User: Which surface of the acyl carrier protein from Kitasatospora does this minibinder cover?

Target sequence: MTDIASEQIPDVISQLVNLIAPTKKDRIGPDTKLVSELGYHSLAMVQMGLTLEDVFEFDGLPQERASALETVQEITDLVRELLDEGEGVLPTVDHLQSIVVPLGGDWPPAS

Starting binder sequence: SRAEEALRAFYKAYKDFREILKEAGAEEELSKLEEVYQEVENNRGMGLSHDYIIRQIRKMIPIYMEFQKKLAQ

Expert: It covers a largely helical patch running from target H41 and S42 past L43, Q47 and L50 to D54, with Q63, E64 and L103 around it. Binder helices 1 and 3 face this surface. On helix 1, A9 meets target Q63, A13 and F17 lie against target L43, D16 hydrogen-bonds to target S42, and the binder's I20 touches target H41. Helix 3 contributes R58, M60, I61, Y64 and M65.

All structures and binding effects here are computed predictions, and none is an experimental measurement. Each variant is compared with the baseline, the best design up to that point.

User: What does the binder mutation K69R do?

Expert: Predicted affinity is about the same, so the starting design remains the baseline. Position 69, late in helix 3, makes no lasting contact with the target as either lysine or arginine, and the swap preserves the positive charge.

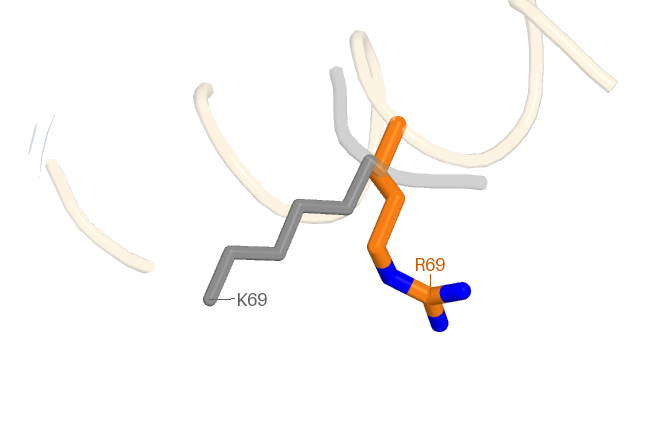
K69R, with no target residue near enough to draw; close-ups show the old side chain in gray, the new one in orange and target residues in blue. Here and below, any dashes link polar atoms that lie close in one sampled model; the text goes by what most predictions agree on, which may be fewer bonds.

User: What about R58A/M65Y, both in helix 3?

Expert: Computed binding goes down sharply. In the baseline, R58 lies against target L50 and forms a salt bridge with target D54, while M65 touches target L103. Alanine cannot form that bridge, and tyrosine is bulkier and stiffer than methionine. The variant has no reliable binding pose, and this pair alone cannot tell us which mutation is responsible.

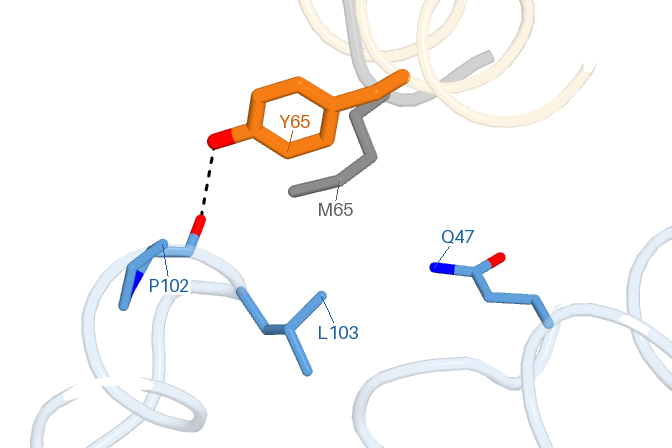
M65Y with target Q47, P102 and L103.

User: And R58M by itself?

Expert: It ranks far worse, and the binder cannot be placed with confidence. Methionine offers a long, flexible chain that might cover target L50, but no charge to pair with target D54. That suggests the salt bridge is an important part of what arginine supplies.

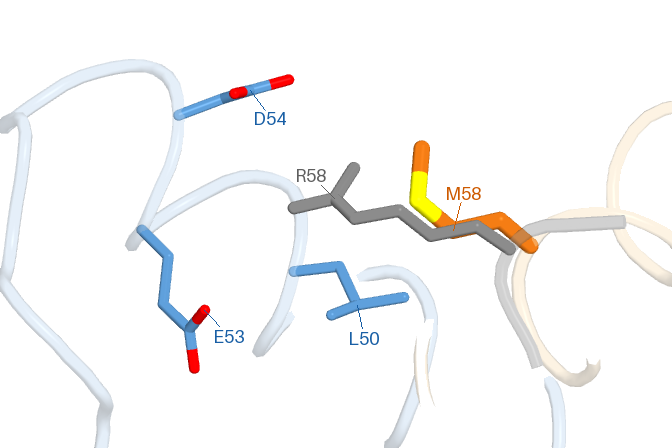
R58M with target L50, E53 and D54.

User: How does Y64F fare?

Expert: The calculation strongly disfavors it. Y64, on helix 3, rests against target H41 and L43 and hydrogen-bonds to H41. Phenylalanine keeps the nonpolar contacts and also touches target P22, but lacks the hydroxyl for that bond. Binder D16 loses its hydrogen bond to the target S42 backbone too. A wholly nonpolar ring may be a poor match for this partly polar pocket.

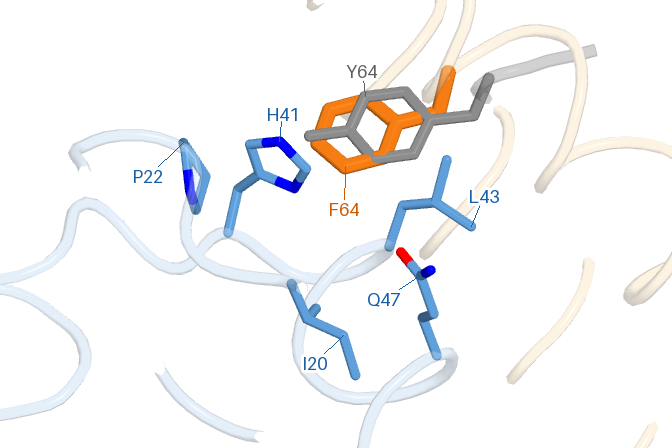
Y64F with target I20, P22, H41, L43 and Q47.

User: What happens with Y64P?

Expert: Predicted affinity is much lower, and no dependable pose emerges. Proline removes the ring that meets target H41 and L43, along with the hydroxyl. It also lacks the backbone NH needed for helical hydrogen bonding, so it may distort helix 3.

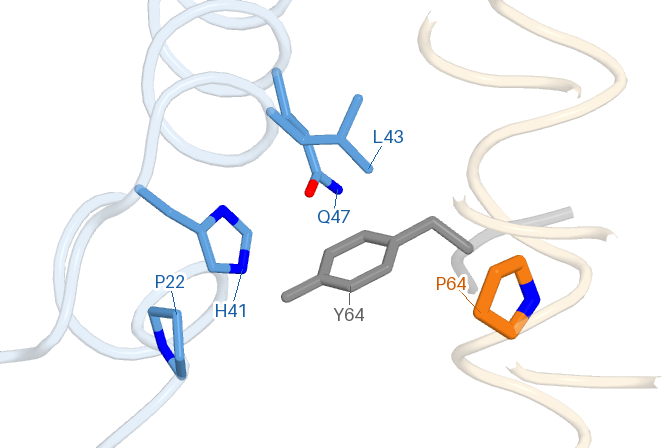
Y64P with target P22, H41, L43 and Q47.

User: How does R58L compare?

Expert: It is far inferior by the score, with the binder's placement uncertain. Leucine is a natural neighbor for target L50, yet it offers nothing to the carboxylate of target D54. As with methionine, hydrophobic contact apparently cannot stand in for arginine's charge and reach.

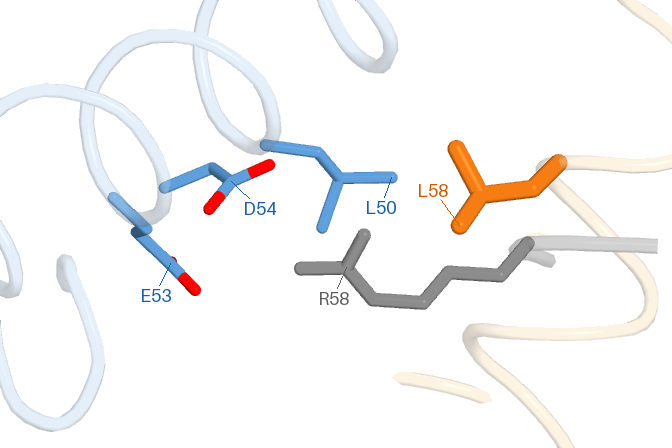
R58L with target L50, E53 and D54.

User: What comes of E5H/R58N?

Expert: Computed binding falls steeply, and there is no trustworthy pose. E5, early in helix 1, sits near the like charge of target E64, a repulsion histidine could relieve. But asparagine at 58 is short and neutral, unable to make the salt bridge to target D54. The other position 58 variants make that the likelier cause, leaving the effect of E5H unknown.

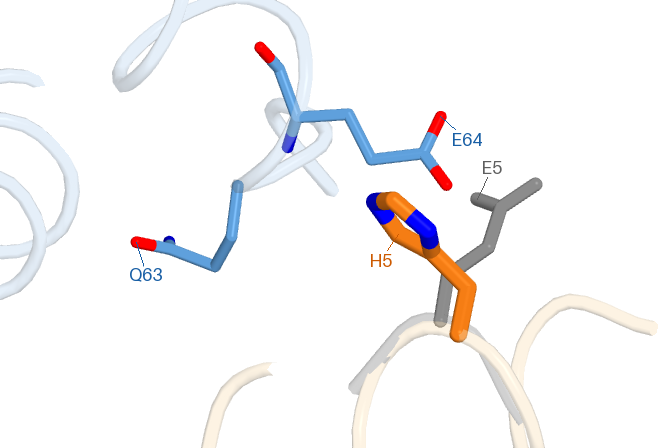
E5H, laid onto the earlier design's pose, with target Q63 and E64.

User: What is the result for D16N in helix 1?

Expert: This variant ranks much worse. D16 hydrogen-bonds to both the side chain and backbone of target S42. Asparagine still touches S42 and also meets target H41, but its hydrogen bonding moves to the backbone of target L43. The two side chains are nearly equal in size, so this spot probably prefers a charged carboxylate, whose oxygens both accept hydrogen bonds.

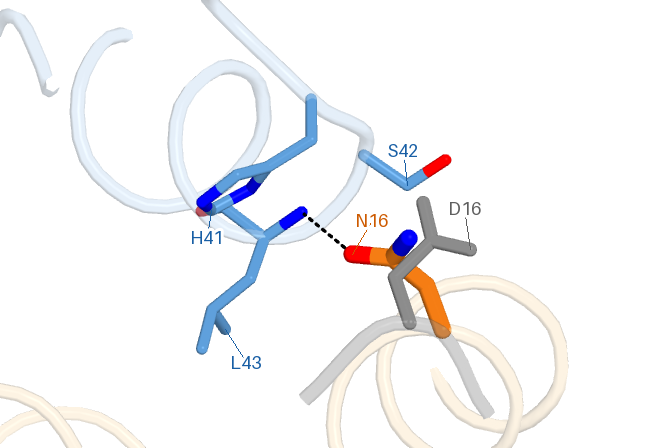
D16N with target H41, S42 and L43.

User: And Q68I, toward the end of helix 3?

Expert: Predicted affinity drops a long way. Q68 only grazes target I20, and isoleucine makes no persistent contact. So small a contact change does not explain so large an effect, though a hydrophobic side chain may be ill-suited to this rim of the interface.

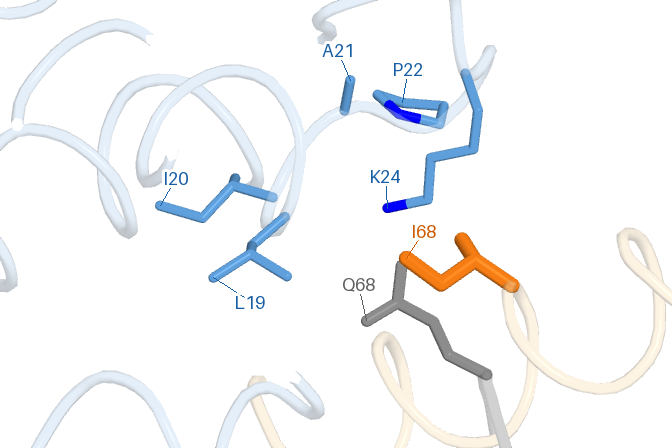
Q68I with target L19, I20, A21, P22 and K24.

User: What does P62A/Q68E give?

Expert: Computed binding goes up, and this becomes the baseline, with both mutations carried forward. Position 62 has no regular target contact before or after, but replacing proline with alanine may steady helix 3. E68 brushes target I20, A21 and P22, where glutamine brushed only I20. These light contacts explain little, and neither mutation can take the credit alone.

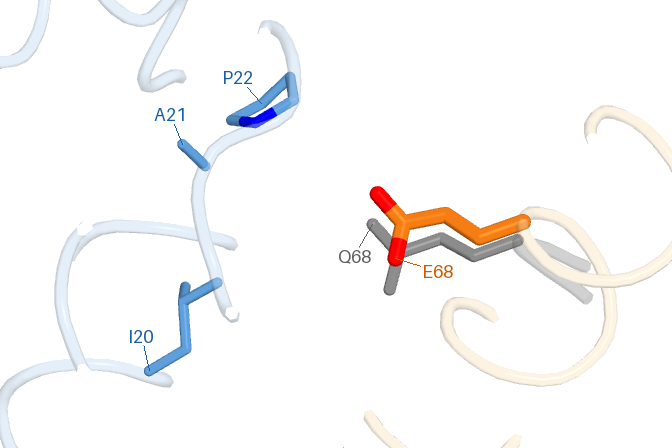
Q68E with target I20, A21 and P22.

User: How does R8M in helix 1 do?

Expert: It is roughly level by the score and is not kept. R8 forms a salt bridge with target E64 in the starting design, but only skims it in the current baseline. Methionine loses that touch, and the contacts of binder K12 with target S42 and binder M60 with target L43 also lapse. The charge at position 8 seems dispensable here.

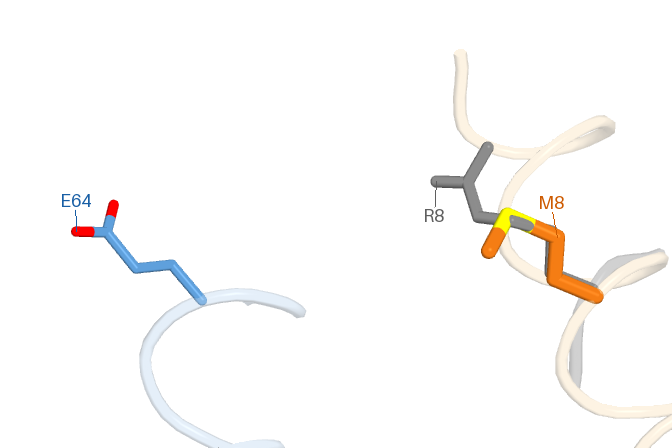
R8M with target E64.

User: What about A13Q?

Expert: It is heavily disfavored by the calculation. A13, on helix 1, sets its methyl group directly against target L43. Glutamine is longer and polar, and probably finds no room there, although without a reliable pose the crowding remains an inference.

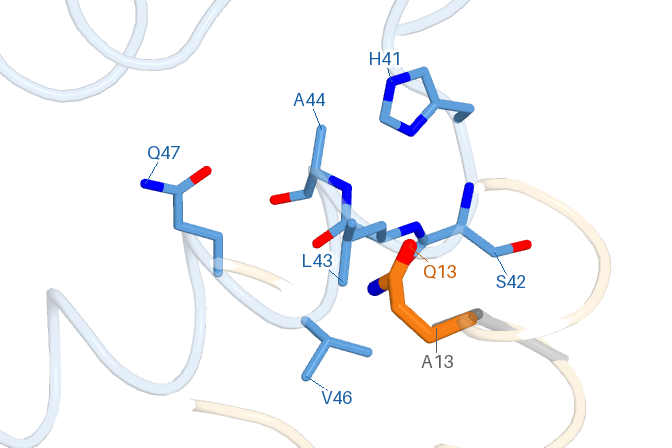
A13Q, laid onto the earlier design's pose, with target H41, S42, L43, A44, V46 and Q47.

User: Where does K12M/M60D land?

Expert: It ranks worse than the baseline. K12 on helix 1 lies against target S42, and M60 on helix 3 against target L43; both contacts become marginal in the variant. A short, charged aspartate is a poor partner for leucine, which plausibly contributes, but the mutations are not tested separately.

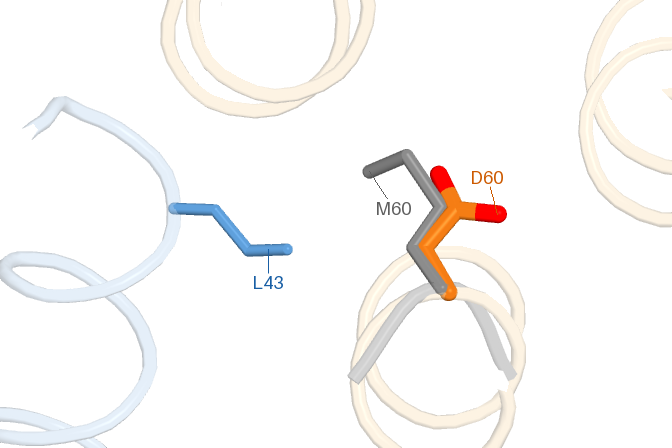
M60D with target L43.

User: What is the effect of I53V/Y64D in helix 3?

Expert: Predicted affinity is essentially unchanged, and the baseline stays. Neither isoleucine nor valine at 53 steadily touches the target. D64 keeps contact with target L43 but gives up tyrosine's contact and hydrogen bond with target H41, and binder D16 loses its bond to the target S42 backbone.

The contacts do not explain why this is tolerated when Y64F, which loses the same hydrogen bonds, is not. Polarity may help, but I53V and the newer baseline complicate the comparison.

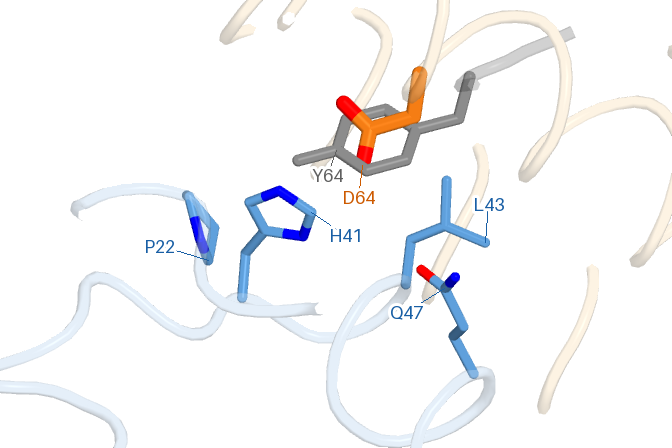
Y64D with target P22, H41, L43 and Q47.

User: And R58F/M65I?

Expert: By the score it is greatly inferior, and the complex has no well-defined pose. Phenylalanine cannot reproduce the salt bridge to target D54, while branched isoleucine may fit target L103 differently from methionine. Losing R58 could account for the result, so it says little about position 65.

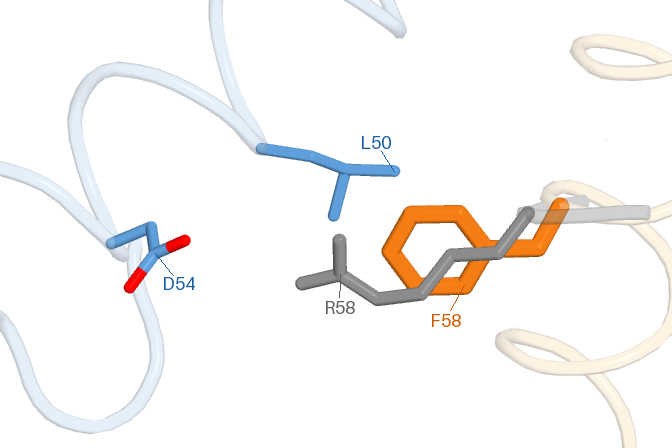
R58F with target L50 and D54.

User: What does A13W do?

Expert: Computed binding is greatly reduced, with no convincing placement of the binder. Tryptophan puts a large ring system where alanine's methyl meets target L43. Since polar glutamine and largely hydrophobic tryptophan both fare badly, size is the likely constraint.

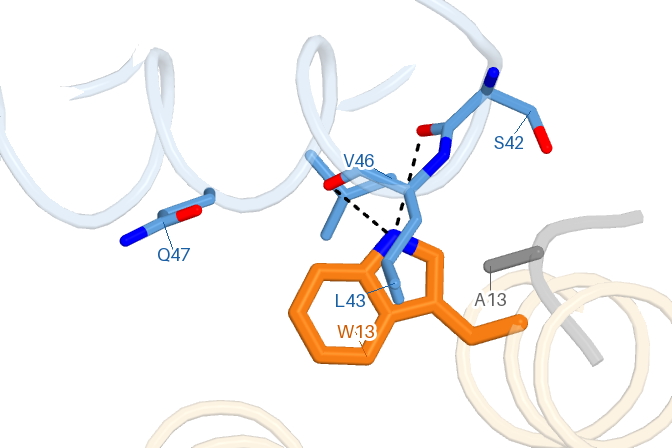
A13W with target S42, L43, V46 and Q47.

User: How does Y64K turn out?

Expert: Predicted affinity is higher, and the mutation joins P62A/Q68E in the baseline. Lysine gives up tyrosine's hydrogen bond to target H41 but still lies against H41 and L43, and extends its contacts to target A44 and Q47. It also hydrogen-bonds to target Q47 and the backbone of target I20. Its flexible carbon chain seems to suit the pocket's nonpolar surface, while its amino group reaches the polar acceptors.

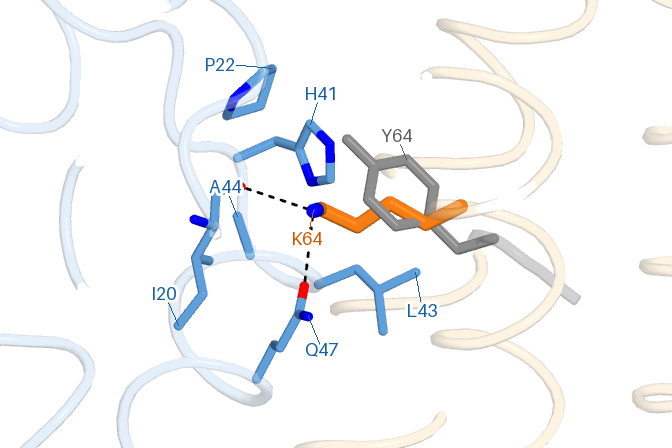
Y64K with target I20, P22, H41, L43, A44 and Q47.

User: What about K64D?

Expert: The calculation disfavors it, so K64 stays. Aspartate retains only the contact with target L43. It is short and cannot donate lysine's hydrogen bonds to target Q47 and the I20 backbone. Binder E5 gains a hydrogen bond to the target Q63 backbone, which apparently does not compensate. This fits the earlier result, where the D64 variant only matches a tyrosine baseline.

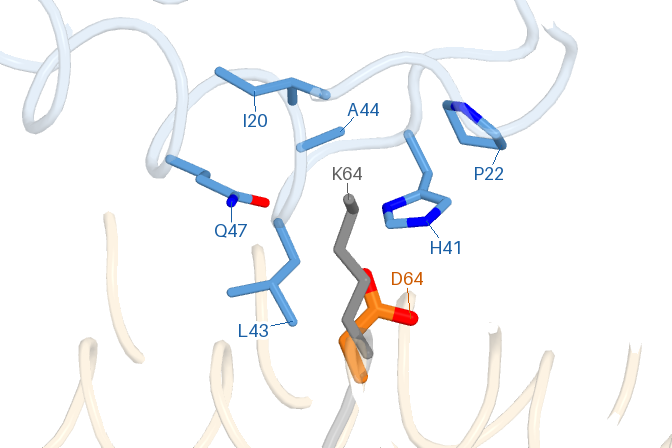
K64D with target I20, P22, H41, L43, A44 and Q47.

User: Which design is best overall?

Expert: The one carrying P62A/Y64K/Q68E. It ranks far better than the start, and its interface is predicted with confidence.

Final binder sequence: SRAEEALRAFYKAYKDFREILKEAGAEEELSKLEEVYQEVENNRGMGLSHDYIIRQIRKMIAIKMEFEKKLAQ

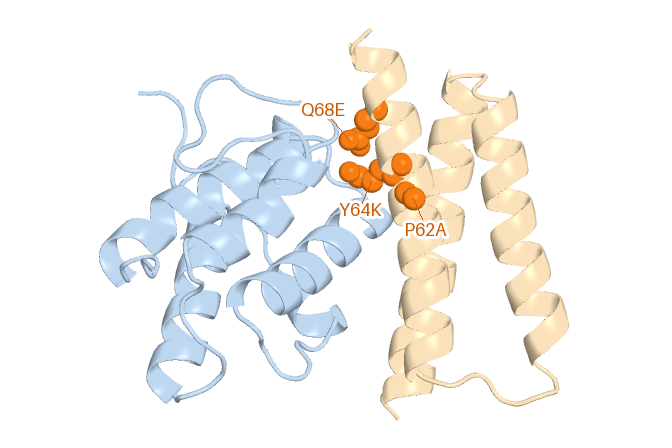
The final complex, with the target in pale blue, the binder in pale orange and the side chains that differ from the start as orange spheres.

User: What does this target want from a binder?

Expert: The predictions favor a close nonpolar fit around target L43, supported by specific polar partners. Binder A13, F17, M60 and I61 meet that leucine, with small alanine preferred at 13. Binder I54, I57 and M65 cover target L50, V46 and L103 respectively, though their individual contributions are untested.

Among the polar positions, the calculations favor aspartate at binder 16 for target S42, arginine at 58 for target L50 and D54, and lysine at 64 to donate hydrogen bonds to target Q47 and the I20 backbone. Alanine at 62 and glutamate at 68 are favored as a pair, while positions 8 and 69 tolerate the changes tried.

The predictions argue against bulk at 13, a neutral amide at 16, uncharged replacements at 58, phenylalanine or proline at 64 and isoleucine at 68. Less certainly, they also caution against an acidic side chain at 60, beside target L43.